Binder design review: shikimate kinase

The target is shikimate kinase from a Flavobacteriales bacterium.

Target sequence: MTTRASYPSNIFLIGYMGSGKTTFGKKLARVIGYRFLDMDQYIEKKVGRSIPELFEADGEGVFRTLETEALGEVVKESGQVIATGGGMPCFNDNVKLMNANGQTVYLELTPEALVSRLRQAKEVRPLVHGKDESELRAFISQHLASREKYYKQATLIYPGLNPDAEALAAALKNG

Starting minibinder sequence: MLTVREQARKMLRKMFRKMREADGEDDEDALDAEFIDLLRQLERLIRETDENDEDLDYLLDLYFRVSRLYNRYFRR

Backbone model:
């Protein structure tokens, strides 16, 4: 009897800001025929405010509660590639909830690779402006170090430098 | 004496107040300056926060999110 391989019910992309979760997630979703969902955009649409506005008005604790509630809603469906905010895996045992409802993929980059990406990205230009590389690397290294123990709870660690959506799709189908 | 988180929220409050008060295109350069000032104040606070302080993770996360909001606001 030949068992037909299938994709996980949901695929969660986790990793640091600048790891390409949204861009690569959209490509991966197209390759495997899944819907794409960005968790931060989902939350902002649900509450009608930007996340920094939520931090200002209600504080981080309220945002992290909303984040976990939104994750609980999203996992009720299947057939999704879900890009998570960089902090989502780090709070409220959210990685456990993700792993119970699909497969987590950590898009892993070194601090050096992240610095290179952030220097080229328009989205973080104010952060890199006027800083030498060692200062930016120090900021990134500190933050990544504090978060990486959560990211490494992913069921799959995948190289984030020039990731191959077709290759990852094949790996997910066999696992 | 304000905690790190209270200082950050005060900085955000100032910036969002300015955004709500802005009057069209005439205020765009002033808002750009306020966003850059906010980001630089957060950078300073990050450098002054002990690496073992749990508030460091909060500040770095907030910094990146404010940077993304800046880019969306000015379509950059």
């Amino acid at each position: 009897m030949t068992t037909r391989a299938s994709y996980p019910s949901n695929i969660f992309l986790i990793g640091y800001m600048g790891s390409g979760k949204t861009t690569f997630g959209k490509k991966l979703a197209r390759v495997i025929g899944y819907r794409f969902l960005d968790m931060d955009q989902y939350i902002e649409k649900k509450v009608g405010r930007s996340i920094p506005e939520l931090f200002e008005a209600d504080g981080e604790g309220v945002f992290r509660t909303l984040e976990t509630e939104a994750l609980g809603e999203v996992v009720k469906e299947s057939g999704q590639v879900i890009a998570t905010g960089g902090g989502m895996p780090c709070f409220n045992d959210n990685v456990k909830l993700m792993n119970a409802n699909g497969q987590t993929v950590y898009l892993e980059l070194t601090p050096e690779a992240l610095v290179s990406r952030l220097r080229q990205a328009k989205e973080v230009r104010p952060l890199v402006h006027g800083k030498d590389e060692s200062e930016l690397r120090a900021f990134i290294s500190q933050h990544l170090a504090s978060r990486e123990k959560y990211y490494k709870q992913a069921t799959l660690i995948y190289p984030g430098l020039n990731p191959d959506a077709e290759a990852l799709a094949a790996a997910l189908k066999n696992g | 004496m304000l905690t790190v988180r209270e200082q950050a929220r005060k900085m955000l409050r100032k910036m969002f107040r300015k955004m709500r008060e802005a009057d069209g295109e005439d205020d765009e350069d002033a808002l750009d300056a306020e966003f850059i000032d906010l980001l630089r104040q957060l950078e300073r606070l990050i450098r002054e926060t002990d690496e073992n302080d749990e508030d460091l993770d909060y500040l770095l996360d907030l910094y990146f999110r404010v940077s993304r909001l800046y880019n969306r606001y000015f379509r950059r």

Every structure and binding outcome described here comes from computational prediction, not measurement.

Step 1. Y58M/R72T scores level with the starting design, which remains the parent, the best design so far. On binder helix 3, Met58 lies against target Phe55 and Glu60 just as Tyr58 does, while Thr72 gives up the arginine's salt bridge to target Glu44. Neither the aromatic ring nor that charge pair appears essential.

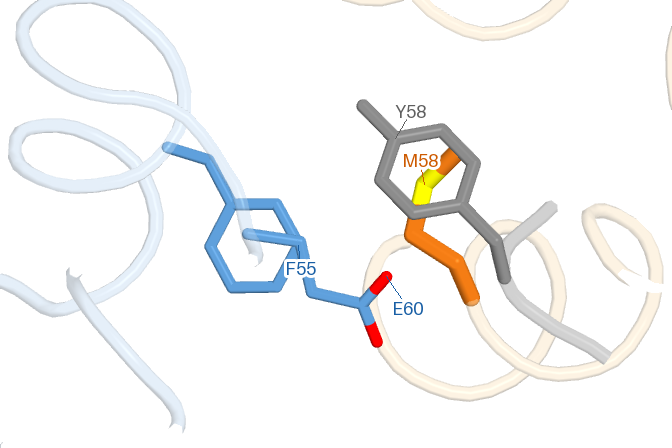
Y58M beside target Phe55 and Glu60, with the old side chain in gray, the new one in orange and target residues in blue. In every panel, a dashed line is a polar contact in that particular model; the text goes by what most predictions agree on, which may be fewer bonds.

Step 2. With E43I/D61Y, predicted affinity decreases, and the parent stays. Binder Asp61 forms salt bridges with target Arg64 and Arg147; Tyr61 instead hydrogen-bonds to target Asp40 and sits among Met17, Ile51, Pro52, Phe55 and Phe63. On binder helix 2, Ile43 trades a salt bridge with target Lys131 for nonpolar contacts. The binder adopts a different pose, so the decrease is hard to assign to either mutation.

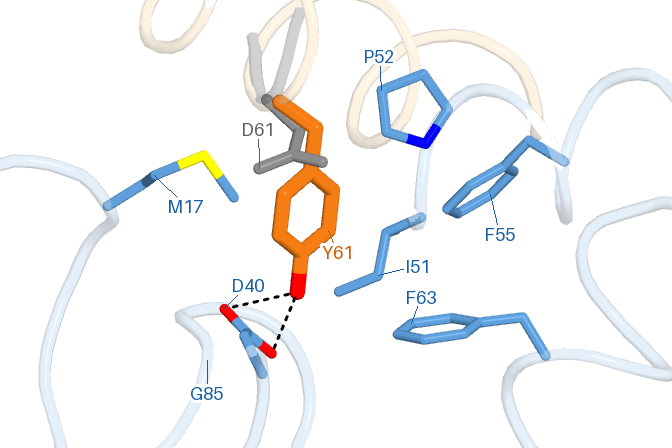
D61Y, with the old binder laid onto the new pose, among target Met17, Asp40, Ile51, Pro52, Phe55 and Phe63.

Step 3. D57N/L62M scores far below the parent and is dropped. On binder helix 3, Asn57 keeps the hydrogen bond to target His143 but lacks the aspartate's charge for a salt bridge with Arg147. Binder Met62 preserves the contact with target Phe55, and binder Asn71 loses a hydrogen bond to the backbone of target Glu123. The lost polar contacts may contribute, though neither mutation is tested alone.

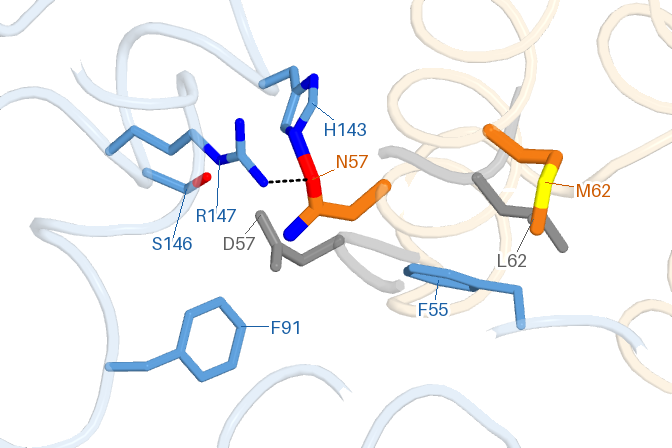
D57N/L62M near target Phe55, His143 and Arg147.

Step 4. D57Q/R68Y sharply decreases predicted affinity and is not kept. Binder Gln57 hydrogen-bonds to target Ser146, abandoning His143 and Arg147. Farther along helix 3, binder Arg68 pairs with target Asp40, whereas Tyr68 finds no lasting partner. Two salt bridges disappear together, and either loss could matter.

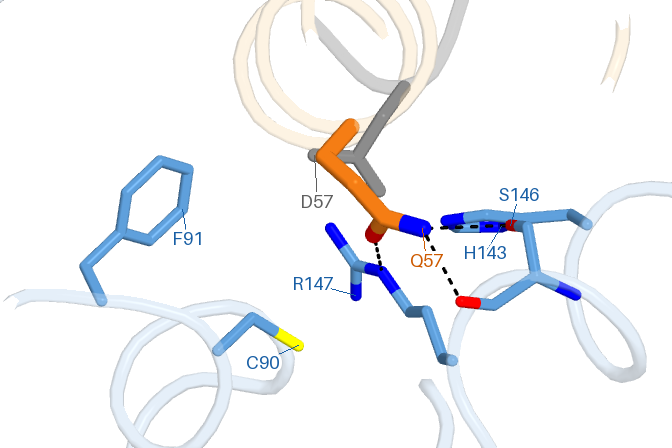
D57Q near target His143, Ser146 and Arg147.

Step 5. L60M/R65Y greatly increases predicted affinity, and this design becomes the parent. On helix 3, binder Arg65 pairs with target Asp40 but sits among hydrophobic side chains, close to the like charge of target Arg64. Tyr65 hydrogen-bonds to the same aspartate and rests against target Ile51, Pro52 and Phe63. A neutral ring with a polar tip plausibly suits this site better. Binder Met60 touches target His143 as the leucine does, and may share the credit.

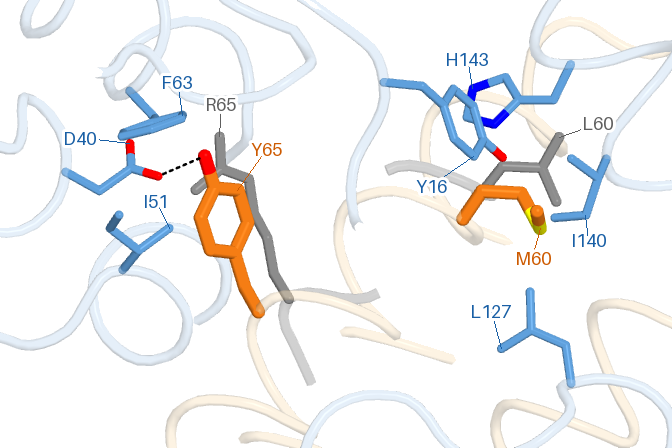
L60M/R65Y with target Asp40, Ile51, Phe63 and His143.

Step 6. F16L/S67G leaves predicted affinity about the same, so the parent stands. On binder helix 1, the smaller Leu16 still reaches target Glu53 and Glu56 but not Pro52, which binder Leu12 now touches, perhaps in compensation. On helix 3, Gly67 loses the serine's contacts with target Val124 and the Glu123 backbone at no evident cost.

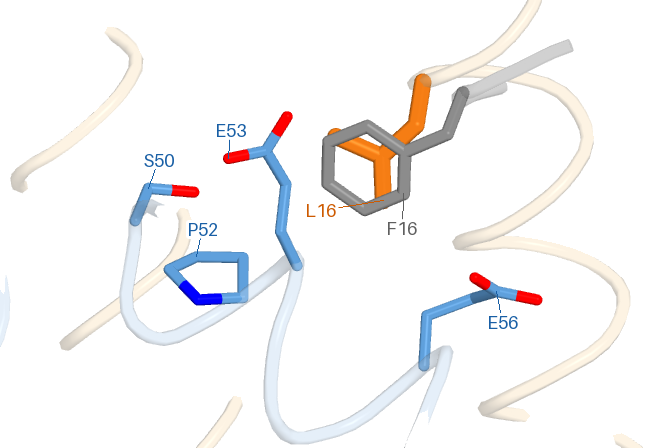
F16L beside target Pro52, Glu53 and Glu56.

Step 7. R47H/R68P scores below the parent and is set aside. On binder helix 2, His47 removes a positive charge near target Lys131 and meets Phe139, which looks helpful in itself. Binder Pro68 touches target Glu123 but forfeits the salt bridge to Asp40. That loss, or proline's tendency to disrupt a helix, is a likelier cause, though unproven.

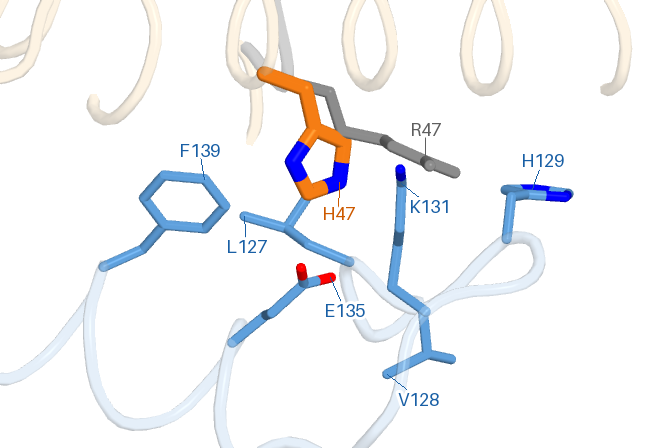
R47H near target Lys131, Glu135 and Phe139.

Step 8. After D57S/N71A, predicted affinity is essentially unchanged, and the parent is retained. Binder Ser57 hydrogen-bonds to target His143 without the salt bridge to Arg147. Binder Ala71 still touches target Glu123 but releases Lys122. A charge at position 57 thus seems dispensable in this parent, which cautions against blaming steps 3 and 4 on that charge alone.

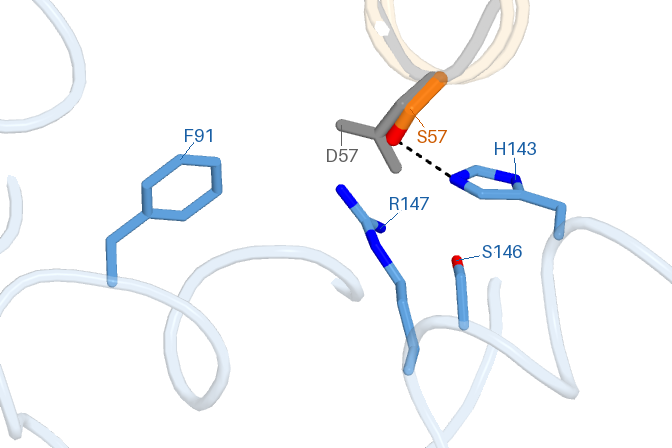
D57S near target His143, Ser146 and Arg147.

Step 9. E43Q/Y65R decreases predicted affinity and is discarded. Binder Arg65 regains its salt bridge with target Asp40, but loses Pro52 and again lies near the positive Arg64. Binder Gln43 stays against target Leu127 and adds a hydrogen bond to Glu135. Because binder Met60 is still present, the result supports a role for Tyr65 in step 5, although E43Q prevents a clean test.

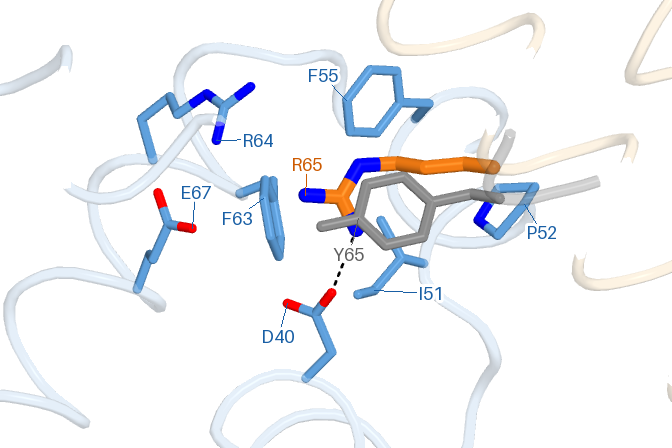
Y65R among target Asp40, Ile51, Pro52, Phe55, Phe63 and Arg64.

Step 10. D61S/R76L scores on a par with the parent, which stays. Binder Ser61 replaces the salt bridges to target Arg64 and Arg147 with hydrogen bonds to both, and removes a negative charge near target Glu60. These effects may offset each other. At the binder's C-terminus, Arg76 only grazes target Lys122, and Leu76 makes no consistent contact.

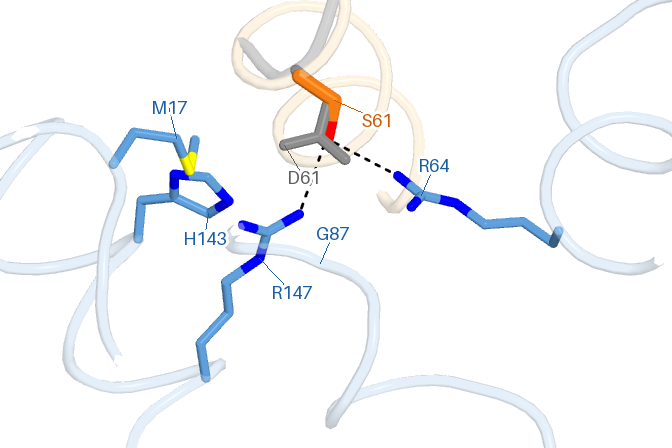
D61S beside target Arg64 and Arg147.

Step 11. E43K/F64D makes little difference to predicted affinity and is not carried forward. Binder Lys43 keeps target Leu127 and adds Pro126. On binder helix 3, Asp64 keeps target Met17 but loses Val124, while binder Tyr65 gains target Phe55. Placing a charge against nonpolar residues would normally be costly, and the contacts do not clearly explain why it is tolerated.

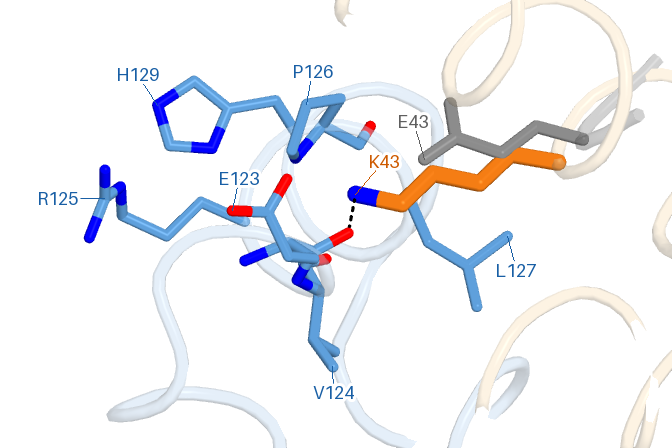
E43K beside target Pro126 and Leu127.

Step 12. L56F/D57S scores above the parent and replaces it. Near the start of binder helix 3, Leu56 scarcely reaches target Phe139, whereas the larger Phe56 lies against both Phe139 and His143. Binder Ser57 hydrogen-bonds to target His143 and Arg147. Binder Met60 also gains target Phe139, and binder Tyr70 gains target Arg125. Since D57S brings no gain in step 8, the added aromatic packing is the likelier source, though the two mutations may cooperate.

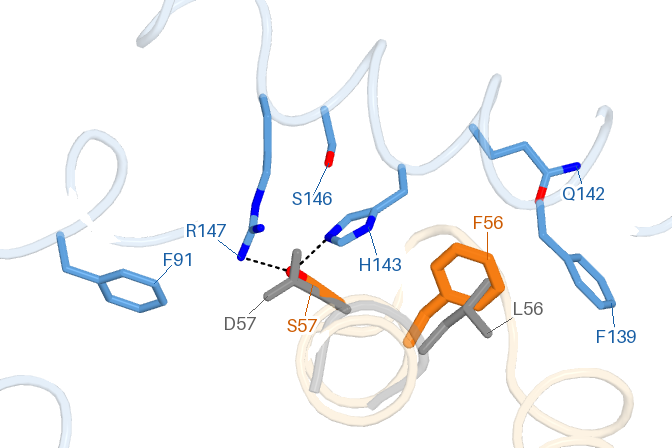
L56F/D57S with target Phe139, His143 and Arg147.

Step 13. With F16L/E43L, predicted affinity holds steady, and the parent is unchanged. Binder Leu16 again cedes target Pro52 to binder Leu12, and binder Leu43 reaches target Phe139. Other gains, including a hydrogen bond from binder Glu51 to target Gln142, may be balanced by losses: binder Leu12 leaves target Phe55, and binder Val66 leaves target Pro52.

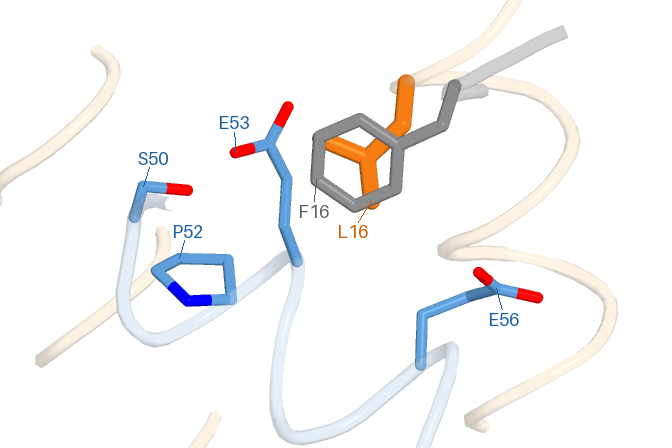
F16L near target Ser50, Pro52, Glu53 and Glu56.

Step 14. R40E/E54A scores about the same as the parent and is not adopted. Binder positions 40, on helix 2, and 54, on helix 3, have no persistent target contact before or after, which probably explains why their charges matter little. The contact between binder Tyr70 and target Arg125 lapses without apparent penalty.

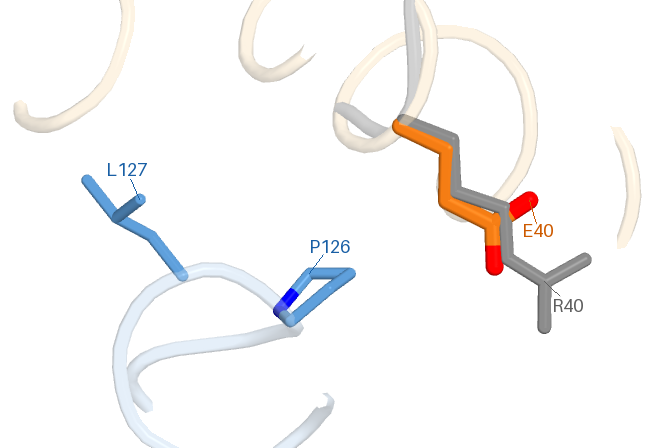
R40E with target Pro126 and Leu127.

Step 15. Y70R/R75S has no clear effect on predicted affinity, so the parent remains. Binder Arg70 replaces the tyrosine's packing against target Arg125 with a nearby like charge. A hydrogen bond from binder Ser67 to the backbone of target Glu123 appears and may compensate. In the binder's tail, Ser75 loses only a glancing contact with target Lys122.

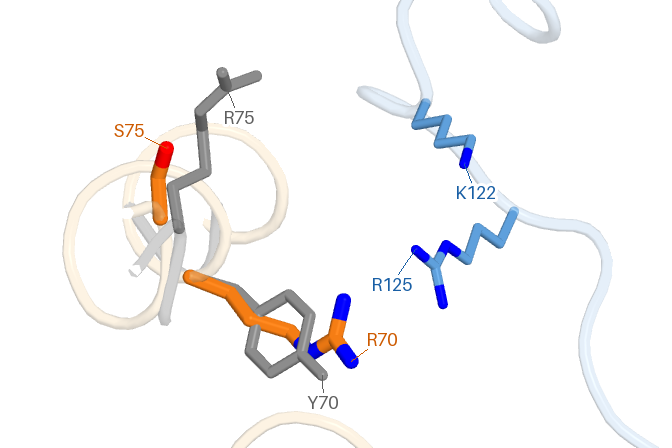
Y70R/R75S near target Lys122 and Arg125.

Step 16. D29R/Y70R roughly ties with the parent and is left behind. Position 29, on binder helix 2, does not engage the target with either side chain. Binder Arg70 this time has no stable partner, and binder Ser67 again bonds to the backbone of target Glu123. Together with steps 14 and 15, this suggests that packing against target Arg125 adds little.

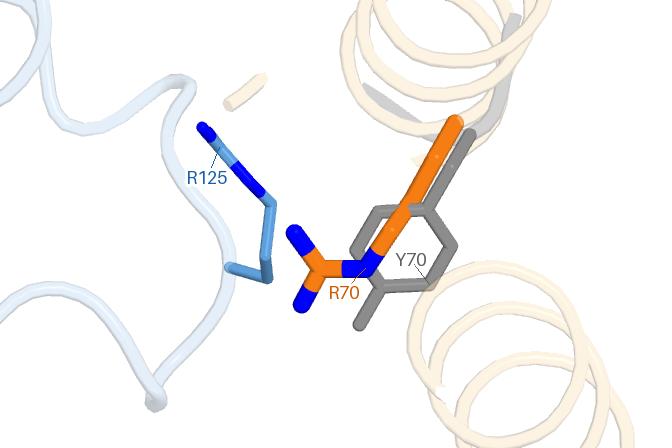
Y70R with target Arg125.

Step 17. For D32H/R40E, predicted affinity stays about where it is, and the parent is kept. Both positions lie on binder helix 2, and neither holds a contact with the target in its old or new form, consistent with the neutral result.

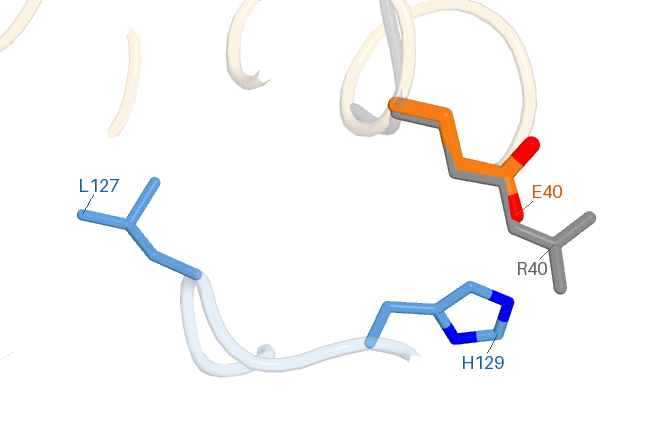
R40E with target Leu127 and His129.

The best design is the one from step 12. It carries L56F/D57S/L60M/R65Y and scores far above the starting design, and its interface is predicted with confidence.

Final sequence: MLTVREQARKMLRKMFRKMREADGEDDEDALDAEFIDLLRQLERLIRETDENDEDFSYLMDLYFYVSRLYNRYFRR

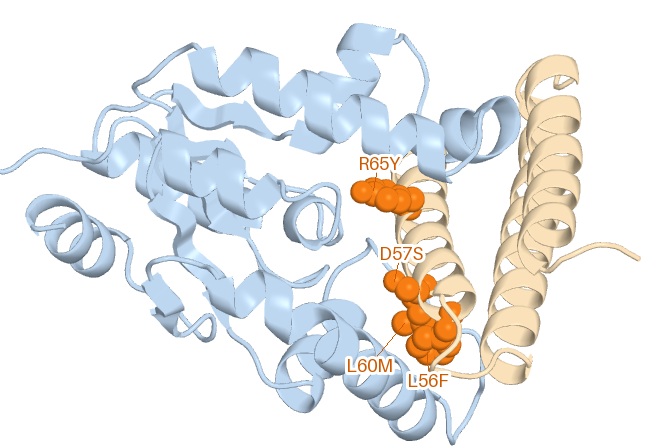
The final complex, with the target in pale blue, the binder in pale orange and the side chains that differ from the start as orange spheres.

The predictions favor a binder whose helix 3 carries most of the interface, with aromatic residues at two sites. At binder position 65 they favor tyrosine, which fits against target Ile51, Pro52 and Phe63 while hydrogen-bonding to Asp40. At binder position 56 they favor phenylalanine, which joins Met60 in covering target Phe139 and His143. Both preferences are inferred from paired mutations.

Binder positions 57 and 61 appear to suit small polar side chains, aspartate or serine, that can bond to target His143, Arg147 or Arg64. Binder Arg68, which pairs with target Asp40 and Glu44 in the final model, is worth keeping, since both designs that replace it score lower. On binder helix 1, Arg5, Arg9, Leu12 and Arg13 engage the largely acidic target stretch from Phe55 to Glu60, but no mutation tests them. Binder positions 29, 32, 40, 54, 70, 75 and 76 accept the substitutions tried, without predicted gain.

The predictions argue against arginine at binder position 65, next to target Arg64. With less certainty about the individual cause, they also disfavor asparagine or glutamine at binder position 57, a bulky tyrosine at 61, and tyrosine or proline at 68.